Biochemist: The target is the bacteriophage CI repressor from Desulfovibrio porci, possibly just one domain of it: MTEDPAPYGSLLYQADPEARWNRLLEAAECHNQSELAAFLGLRQFVVSDARRRGSIPSEWLLTLLRERWINPAWILTGAGARFLQTVPVAGGSLSWSGAGGMRA

The starting design is an 86-residue minibinder: MEAARAAALSEAAAKRLKTRFREQERQMGEQFAQVIKLLAEEAGADGDPEKLIKLIKELIELYKEMRKELRKDFIKVMKKFKKRDQ

Predicted complex (target, then binder):
Amino acid sequence: MTEDPAPYGSLLYQADPEARWNRLLEAAECHNQSELAAFLGLRQFVVSDARRRGSIPSEWLLTLLRERWINPAWILTGAGARFLQTVPVAGGSLSWSGAGGMRA
Amino acid sequence: MEAARAAALSEAAAKRLKTRFREQERQMGEQFAQVIKLLAEEAGADGDPEKLIKLIKELIELYKEMRKELRKDFIKVMKKFKKRDQ
């Protein structure tokens, strides 16, 4: 069975749900679905059901953006920057990434 | 005379910092526009317009919050730069 990419180059064209799921785990700094459920504050069944369907709820993407500054487009497609605010100002540091819950 | 030269160099450095701040702010705006477009296309395919509107409102509010934090960090950098130069 083959999954064709979406015709518009949108998130639907990324037809590899396993790769997308792995980027979700990486963004959440989780090794498995149990850790991801704990991070999101969800029951494990909710997470396993989403994985089985091959979908990532928008609320999870917002949580990762808010908490870790993870670019939702990167999770969904693998394209673009992993973090939305990662470019340092001249003479500054990466501390510009302090908004939205990401802290190194 | 040397004070005038030092002030000119400090002003040039401050201008470079302001320019990079504006560029970073523009990049953030472009990234959020891409995120909104991508998620709106997904939620629109889902066929729930109230969920889509709520998602976009949350993204816009988050963008405003992040822009505010970026400006706060820039002000802190400028204060440290001017204090060092004084």

How does it sit?

Structural biologist: Every structure and binding effect here is computed; none of these binders has been made or assayed. Two binder helices meet a largely hydrophobic surface. From the first, Met28, Gln31, Phe32, Val35 and Leu38 cover target Leu65, Pro72, Ala73, Leu84 and Gln85. From the second, Leu55, Glu58, Leu59, Leu62 and Met66 cover target Ser58, Leu62, Leu65, Arg66 and Trp69.

Biochemist: Take isoleucine in place of Val35, tyrosine in place of Glu42 and leucine in place of Asp73. Val35 rests on target Pro72, Glu42 grazes target Leu76, and Asp73 has no stable partner.

Structural biologist: Predicted affinity rises sharply, making this the baseline. The pose shifts, and Tyr42 lies against target Leu12, Ile56 and Leu76, hydrogen bonding to the Ile56 backbone. Ile35 keeps target Pro72, while Leu73 finds target Val89. A ring with a polar tip plausibly suits that greasy patch better than a carboxylate, though the three mutations share the credit.

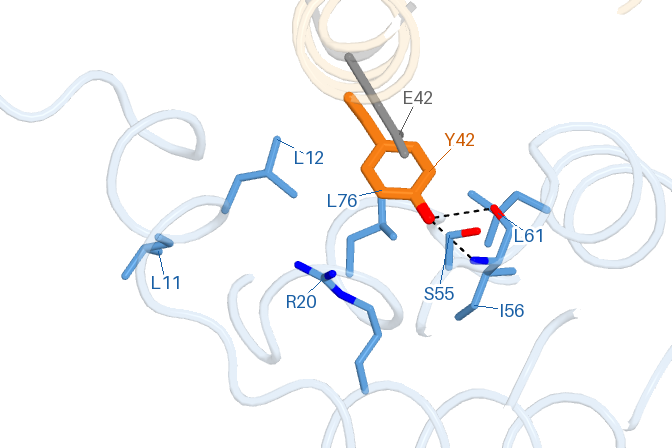
Tyrosine in place of Glu42 near target Leu12, Ile56 and Leu76, with the old side chain gray, the new one orange and the target blue. Each close-up shows one of several predicted models, with close polar atoms joined by dashes; some don't hold up in repeat predictions, and the text doesn't count them.

Biochemist: What about phenylalanine in place of both Gln24 and Leu73, with methionine in place of Gln34? The glutamines skim target Pro88 and Tyr8, respectively, and Leu73 touches target Val89.

Structural biologist: Computed binding is essentially unchanged, so the baseline stays. Phe24 brushes target Trp96, Met34 meets target Tyr8, and Phe73 moves to target Leu94. Extra hydrophobic bulk seems to buy little here.

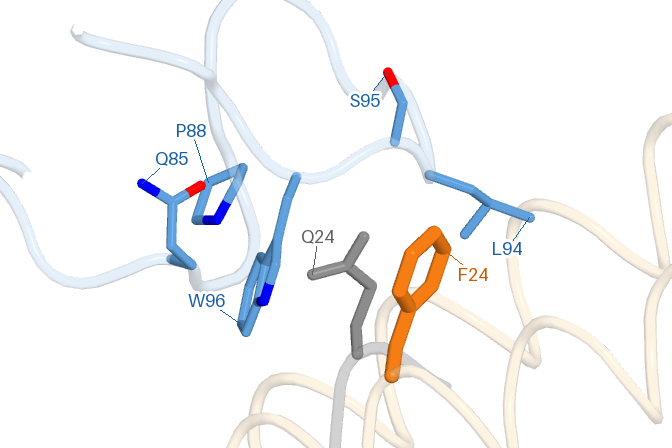
Phenylalanine in place of Gln24, with target Pro88 and Trp96.

Biochemist: And methionine in place of Leu55, alanine in place of Val77 and glutamate in place of Lys80? Only Leu55 has partners, target Ser58 and Leu62.

Structural biologist: They are predicted to be tolerated, without displacing the baseline. Met55 only grazes target Ser58 and the other two remain out of contact, suggesting that Leu55 contributes little.

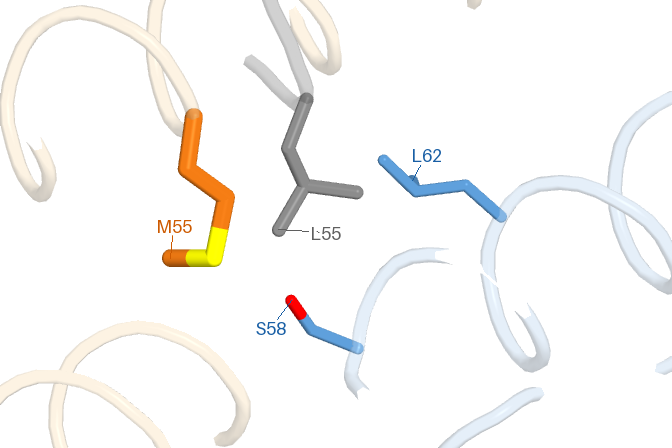
Methionine in place of Leu55, with target Ser58 and Leu62.

Biochemist: Consider serine in place of Met1, which is off the interface, and isoleucine in place of binder Leu62, which lies against target Leu65 and Arg66.

Structural biologist: The modelled interface improves, and both carry forward. Ile62 keeps those partners and adds target Leu62, while a shift in pose brings binder Met28 onto target Trp69. Ser1 touches nothing, so the fit of the branched isoleucine is the likelier cause, though it is not isolated.

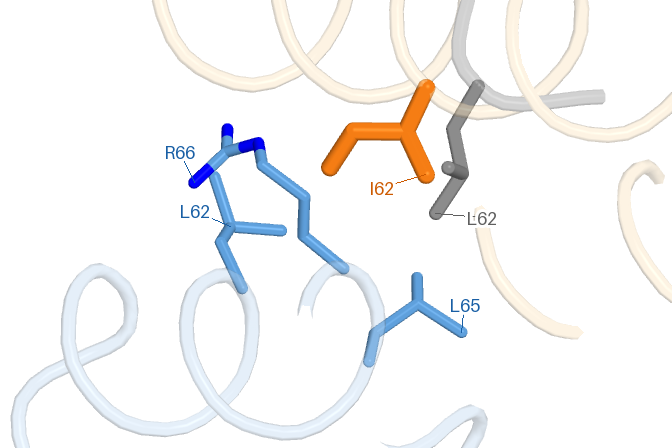
Isoleucine in place of binder Leu62, with target Leu62, Leu65 and Arg66.

Biochemist: Suppose we have serine in place of binder Arg20 and alanine in place of Leu38. Arg20 leans on target Val89, and Leu38 now spans target Tyr8, Leu12, Ala73 and Leu76.

Structural biologist: Predicted binding is weaker, and the baseline stands. Ser20 loses contact, and Ala38 retains only target Ala73. Both side chains look too short to cover their patches, so either could be responsible.

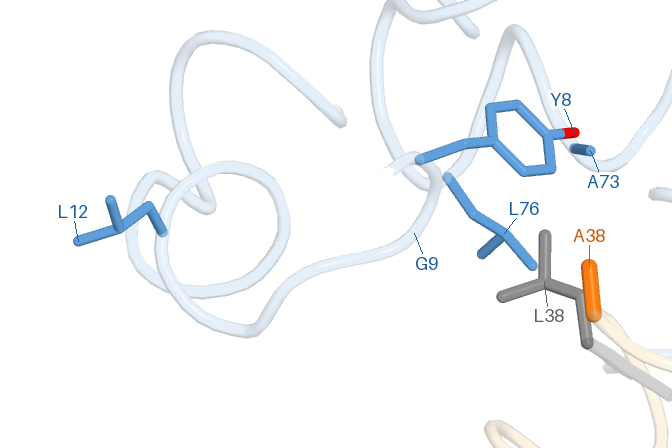
Alanine in place of Leu38, with target Tyr8, Leu12, Ala73 and Leu76.

Biochemist: How about isoleucine in place of binder Arg20, tyrosine in place of Gln24 and aspartate in place of Ile62? They touch, in order, target Val89; Thr86 and Val87; and Leu62, Leu65 and Arg66.

Structural biologist: Computed binding goes down steeply, so none is kept. Tyr24 hydrogen bonds to the target backbone from Gln85 to Val87, and Asp62 forms a salt bridge with target Arg66. But Asp62 abandons both leucines, Ile20 has no partner, and the shifted pose separates binder Met28 from target Trp69 and binder Phe32 from target Leu65. The polar gains apparently cannot repay the lost hydrophobic contact.

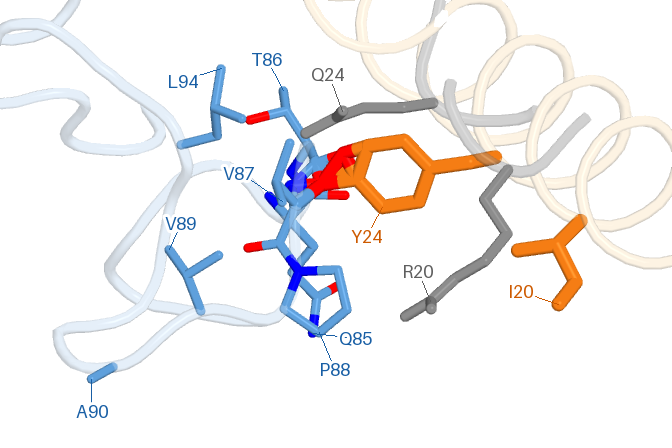
Tyrosine in place of Gln24 and isoleucine in place of binder Arg20, with target Gln85, Thr86, Val87 and Val89.

Biochemist: Take valine in place of both Tyr42 and Leu59. The tyrosine holds target Leu12, Ile56 and Leu76, and Leu59 meets target Leu62.

Structural biologist: Predicted affinity falls a long way, and the baseline remains. Val42 touches only target Tyr8, with no backbone hydrogen bond, and Val59 just skims target Leu62 and Leu65. Binder Met28 also loses target Trp69. Being hydrophobic is probably not enough without reach.

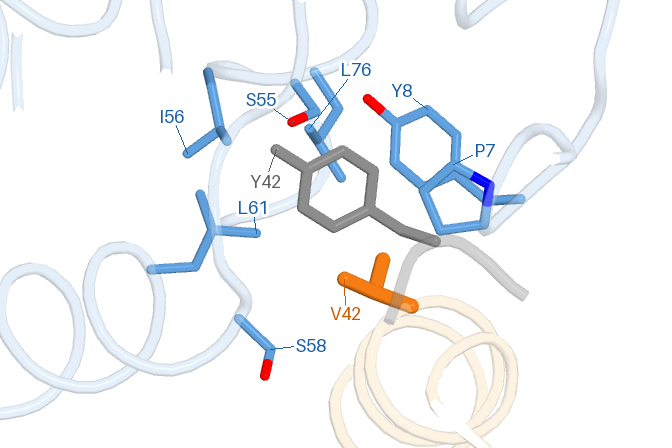
Valine in place of Tyr42, with target Tyr8, Ile56 and Leu76.

Biochemist: What of leucine in place of Phe32, glutamine in place of Leu38 and lysine in place of Leu73? Phe32 covers target Leu65 and Leu84, Leu38 has its patch around target Leu12, and Leu73 now touches target Met102.

Structural biologist: The set is predicted to be severely damaging and is dropped. Leu32 and Lys73 lose contact, and Gln38 keeps only target Ala73. The pose shifts, pairing binder Lys54 with target Glu59 but pulling binder Tyr42 off target Leu12. I suspect the loss of nonpolar cover at 32 and 38.

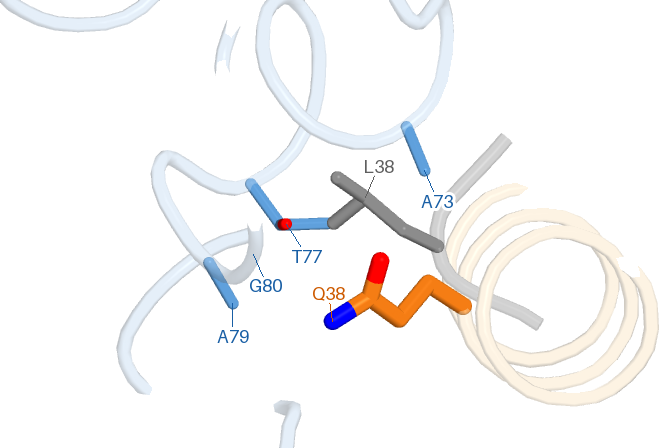
Glutamine in place of Leu38 near target Ala73 and Thr77, with the old binder superimposed on the new pose.

Biochemist: And leucine in place of Glu58, with glutamine in place of Glu65? Glu58 rests on target Leu62, and Glu65 brushes target Arg66.

Structural biologist: Predicted affinity holds level, as does the baseline. Leu58 meets the same leucine, and Gln65 has no lasting partner. Neither charge appears essential.

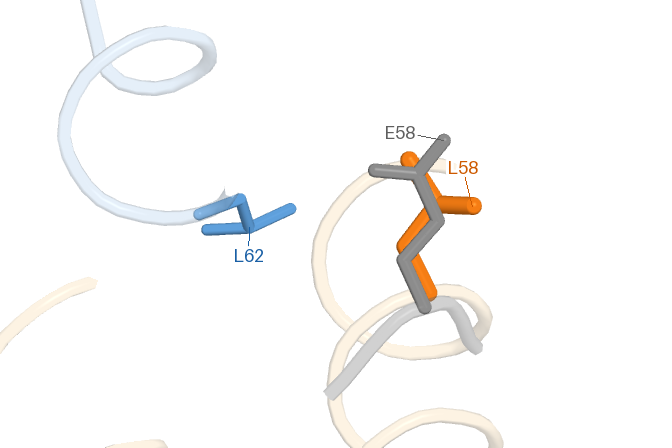
Leucine in place of Glu58, with target Leu62.

Biochemist: Consider methionine in place of Leu17, which has no partner, and tryptophan in place of Ile62, which sits against target Leu62, Leu65 and Arg66.

Structural biologist: The modelled interface deteriorates badly, and neither is kept. Met17 reaches target Ala90, while Trp62 trades target Leu62 for Leu84. The pose shifts, and binder Met28, Phe32 and Met66 lose target Trp69, Leu65 and Leu84, respectively. The indole is probably too bulky and dislodges its neighbours.

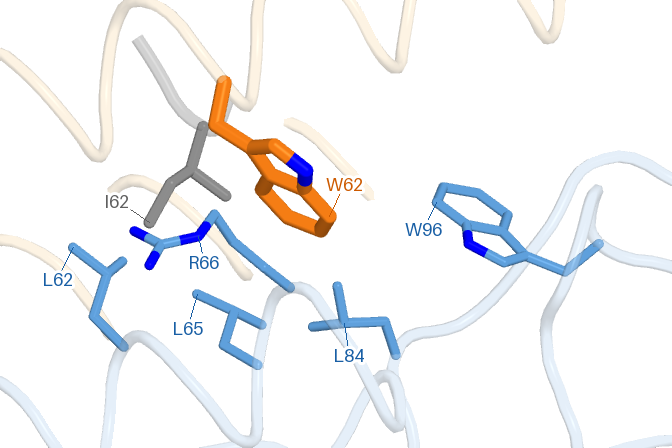
Tryptophan in place of Ile62, with target Leu62, Leu65, Arg66 and Leu84.

Biochemist: What about tryptophan in place of Gln24, now on target Thr86 and Val87, and phenylalanine in place of Leu73, on target Met102?

Structural biologist: Computed binding hardly moves, leaving the baseline as it is. Trp24 lies along target Gln85 and Val87, and Phe73 meets target Leu94. These target loops seem to accommodate rings without rewarding them.

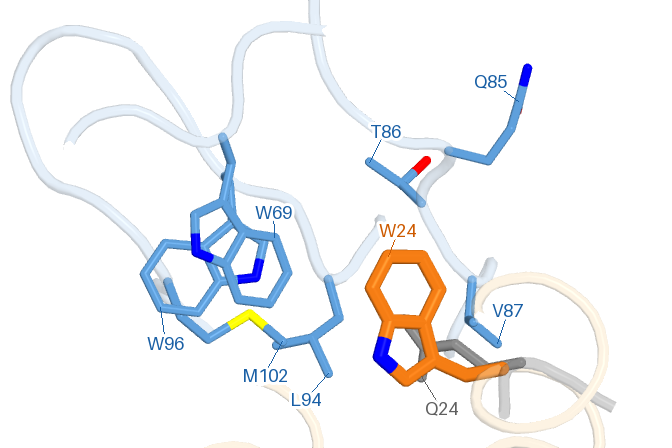
Tryptophan in place of Gln24, with target Gln85, Thr86 and Val87.

Biochemist: Suppose it is glutamate in place of Leu73, beside target Met102, and alanine in place of Val77, which has no partner.

Structural biologist: Both are predicted to be tolerated, and the baseline stays. Glu73 touches target Leu94, and Ala77 touches nothing. Since even an acid is accepted at 73, Leu73 probably did little for the earlier gain.

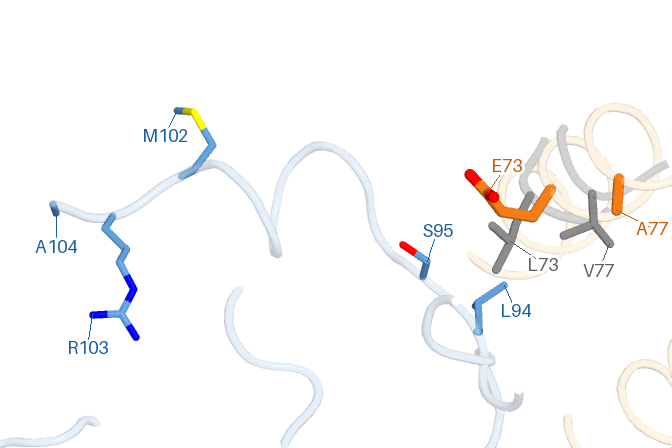
Glutamate in place of Leu73 and alanine in place of Val77, with target Leu94 and Met102.

Biochemist: Take alanine in place of Phe21, leucine in place of Gln27 and methionine in place of Leu55. Phe21 has no partner, Gln27 grazes target Val87, and Leu55 meets target Ser58 and Leu62.

Structural biologist: Predicted binding is stronger, and this mutant becomes the baseline. Leu27 settles against target Gln85 and Thr86. Nearby, binder Arg20 gains target Val87, Gln24 hydrogen bonds to that valine's backbone, and Met28 gains target Leu84. Ala21 has no contact and Met55 only faint ones. Leu27 may help seat this loop, but removing the Phe21 ring could also matter.

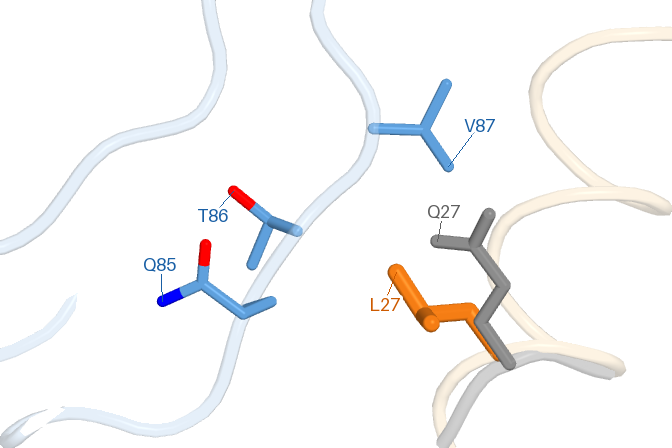
Leucine in place of Gln27, with target Gln85, Thr86 and Val87.

Biochemist: How about arginine in place of Glu41, which hydrogen bonds to target Tyr13, and tyrosine in place of Phe74, which is out of contact?

Structural biologist: Predicted affinity is about the same, so the baseline holds. Arg41 rests on target Gly9, and Tyr74 finds no partner. The bond to target Tyr13 looks dispensable.

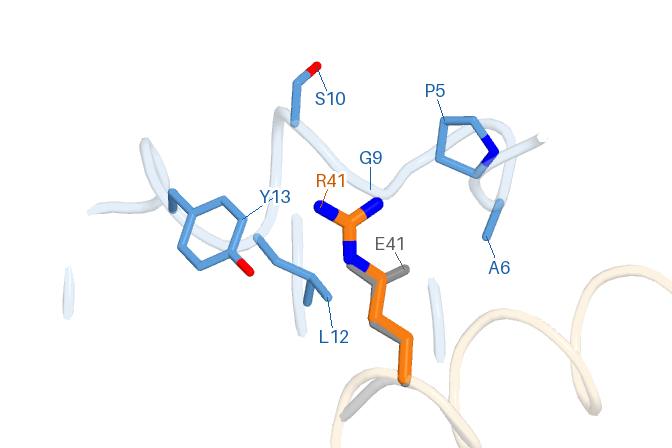
Arginine in place of Glu41, with target Gly9 and Tyr13.

Biochemist: Now combine arginine in place of Glu41 with glutamate in place of Ala45 and histidine in place of Leu70. Glu41 has its bond to target Tyr13, Ala45 has no partner, and Leu70 lies on target Trp69.

Structural biologist: Computed binding goes down heavily, and the mutant is set aside. Arg41 skims target Gly9 and Leu12, Glu45 touches nothing, and His70 leaves target Trp69 for Trp96. Binder Arg20 and Gln24 both lose target Val87. Arg41 was tolerated before, so suspicion falls on the other two.

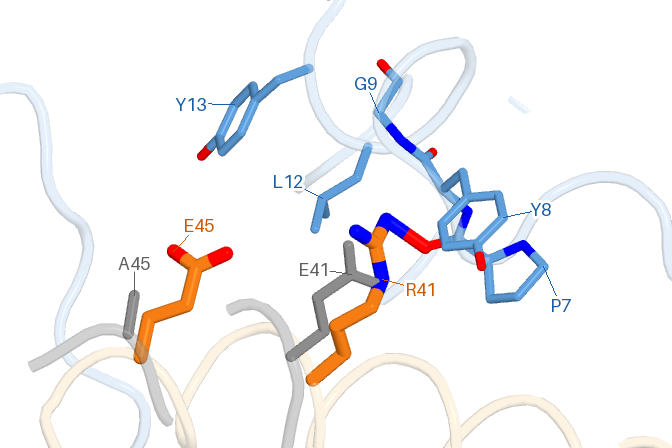
Arginine in place of Glu41 and glutamate in place of Ala45, with target Gly9, Leu12 and Tyr13.

Biochemist: What if glutamate in place of Ala45 and histidine in place of Leu70 come with tyrosine in place of Phe74? Of the old residues, only Leu70 has a partner, target Trp69.

Structural biologist: Predicted affinity falls, and the baseline is retained. His70 moves to target Val87, while Glu45 and Tyr74 make no contact. The pose shifts, and binder Leu27 loses target Gln85 and Thr86. Polar histidine may be a poor partner for target Trp69, but its effect is never separated from that of Glu45.

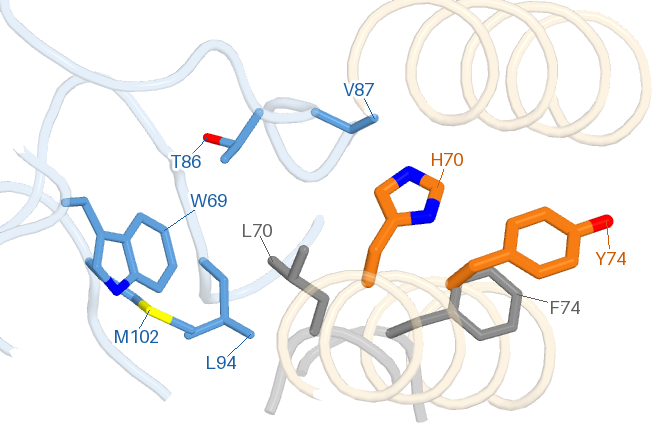
Histidine in place of Leu70 and tyrosine in place of Phe74, with target Trp69 and Val87.

Biochemist: Consider alanine in place of both Lys37 and Met66, with tyrosine in place of Leu38. Lys37 has no partner, Met66 spans target Leu65, Trp69 and Leu84, and Leu38 covers target Tyr8, Leu12, Ala73 and Leu76.

Structural biologist: Predicted binding is far weaker, so none carries forward. The binder adopts a different pose, with Ala37 on target Pro72 and Ala73, and neither Tyr38 nor Ala66 in contact. Tyrosine may be too large for its site and alanine too small.

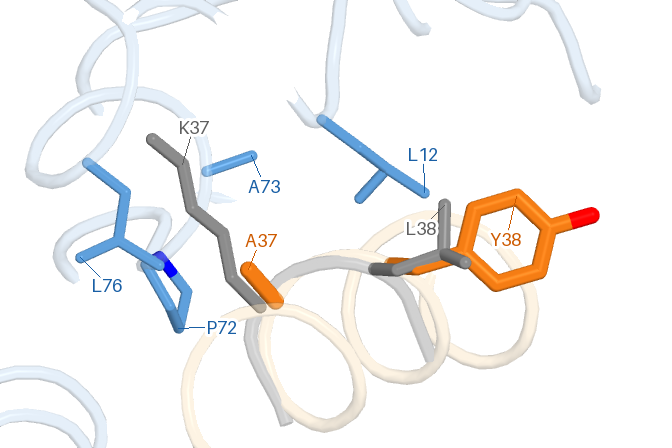
Tyrosine in place of Leu38 and alanine in place of Lys37 near target Pro72 and Ala73, with the old binder superimposed on the new pose.

Biochemist: Which design comes out best overall?

Structural biologist: The one carrying Ser1, Ala21, Leu27, Ile35, Tyr42, Met55, Ile62 and Leu73. Its modelled interface is confident, and its predicted binding is far stronger than at the start: SEAARAAALSEAAAKRLKTRAREQERLMGEQFAQIIKLLAEYAGADGDPEKLIKMIKELIEIYKEMRKELRKLFIKVMKKFKKRDQ

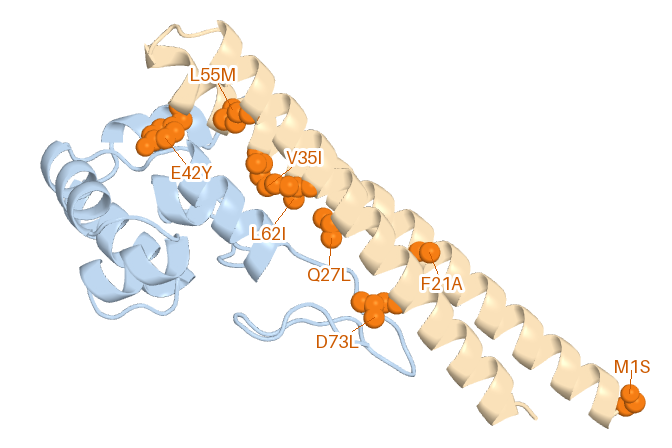
The final complex, with the target pale blue, the binder pale orange and the side chains that differ from the start as orange spheres.

Biochemist: So what does this target want from a binder?

Structural biologist: The predictions favor closely fitted hydrophobic side chains on both helices, although the mutations came in groups and individual roles are inferred. Binder Tyr42 and Leu38 cover the patch around target Leu12 and Leu76, with the tyrosine also bonding to the target Ile56 backbone, and binder Ile35 covers target Pro72. Binder Met28, Phe32, Leu59, Ile62, Met66 and Leu70 cover target Leu62, Leu65, Trp69 and Leu84. Binder Arg20, Gln24 and Leu27 hold the target loop from Gln85 to Val89.

Binder positions 41, 55, 58, 65 and 73 appear permissive. The predictions argue against shortening the side chains at 32, 38, 42, 59 or 66, putting large rings at 38 or 62, and introducing polar residues at 38, 62 or probably 70, even when that gains a salt bridge.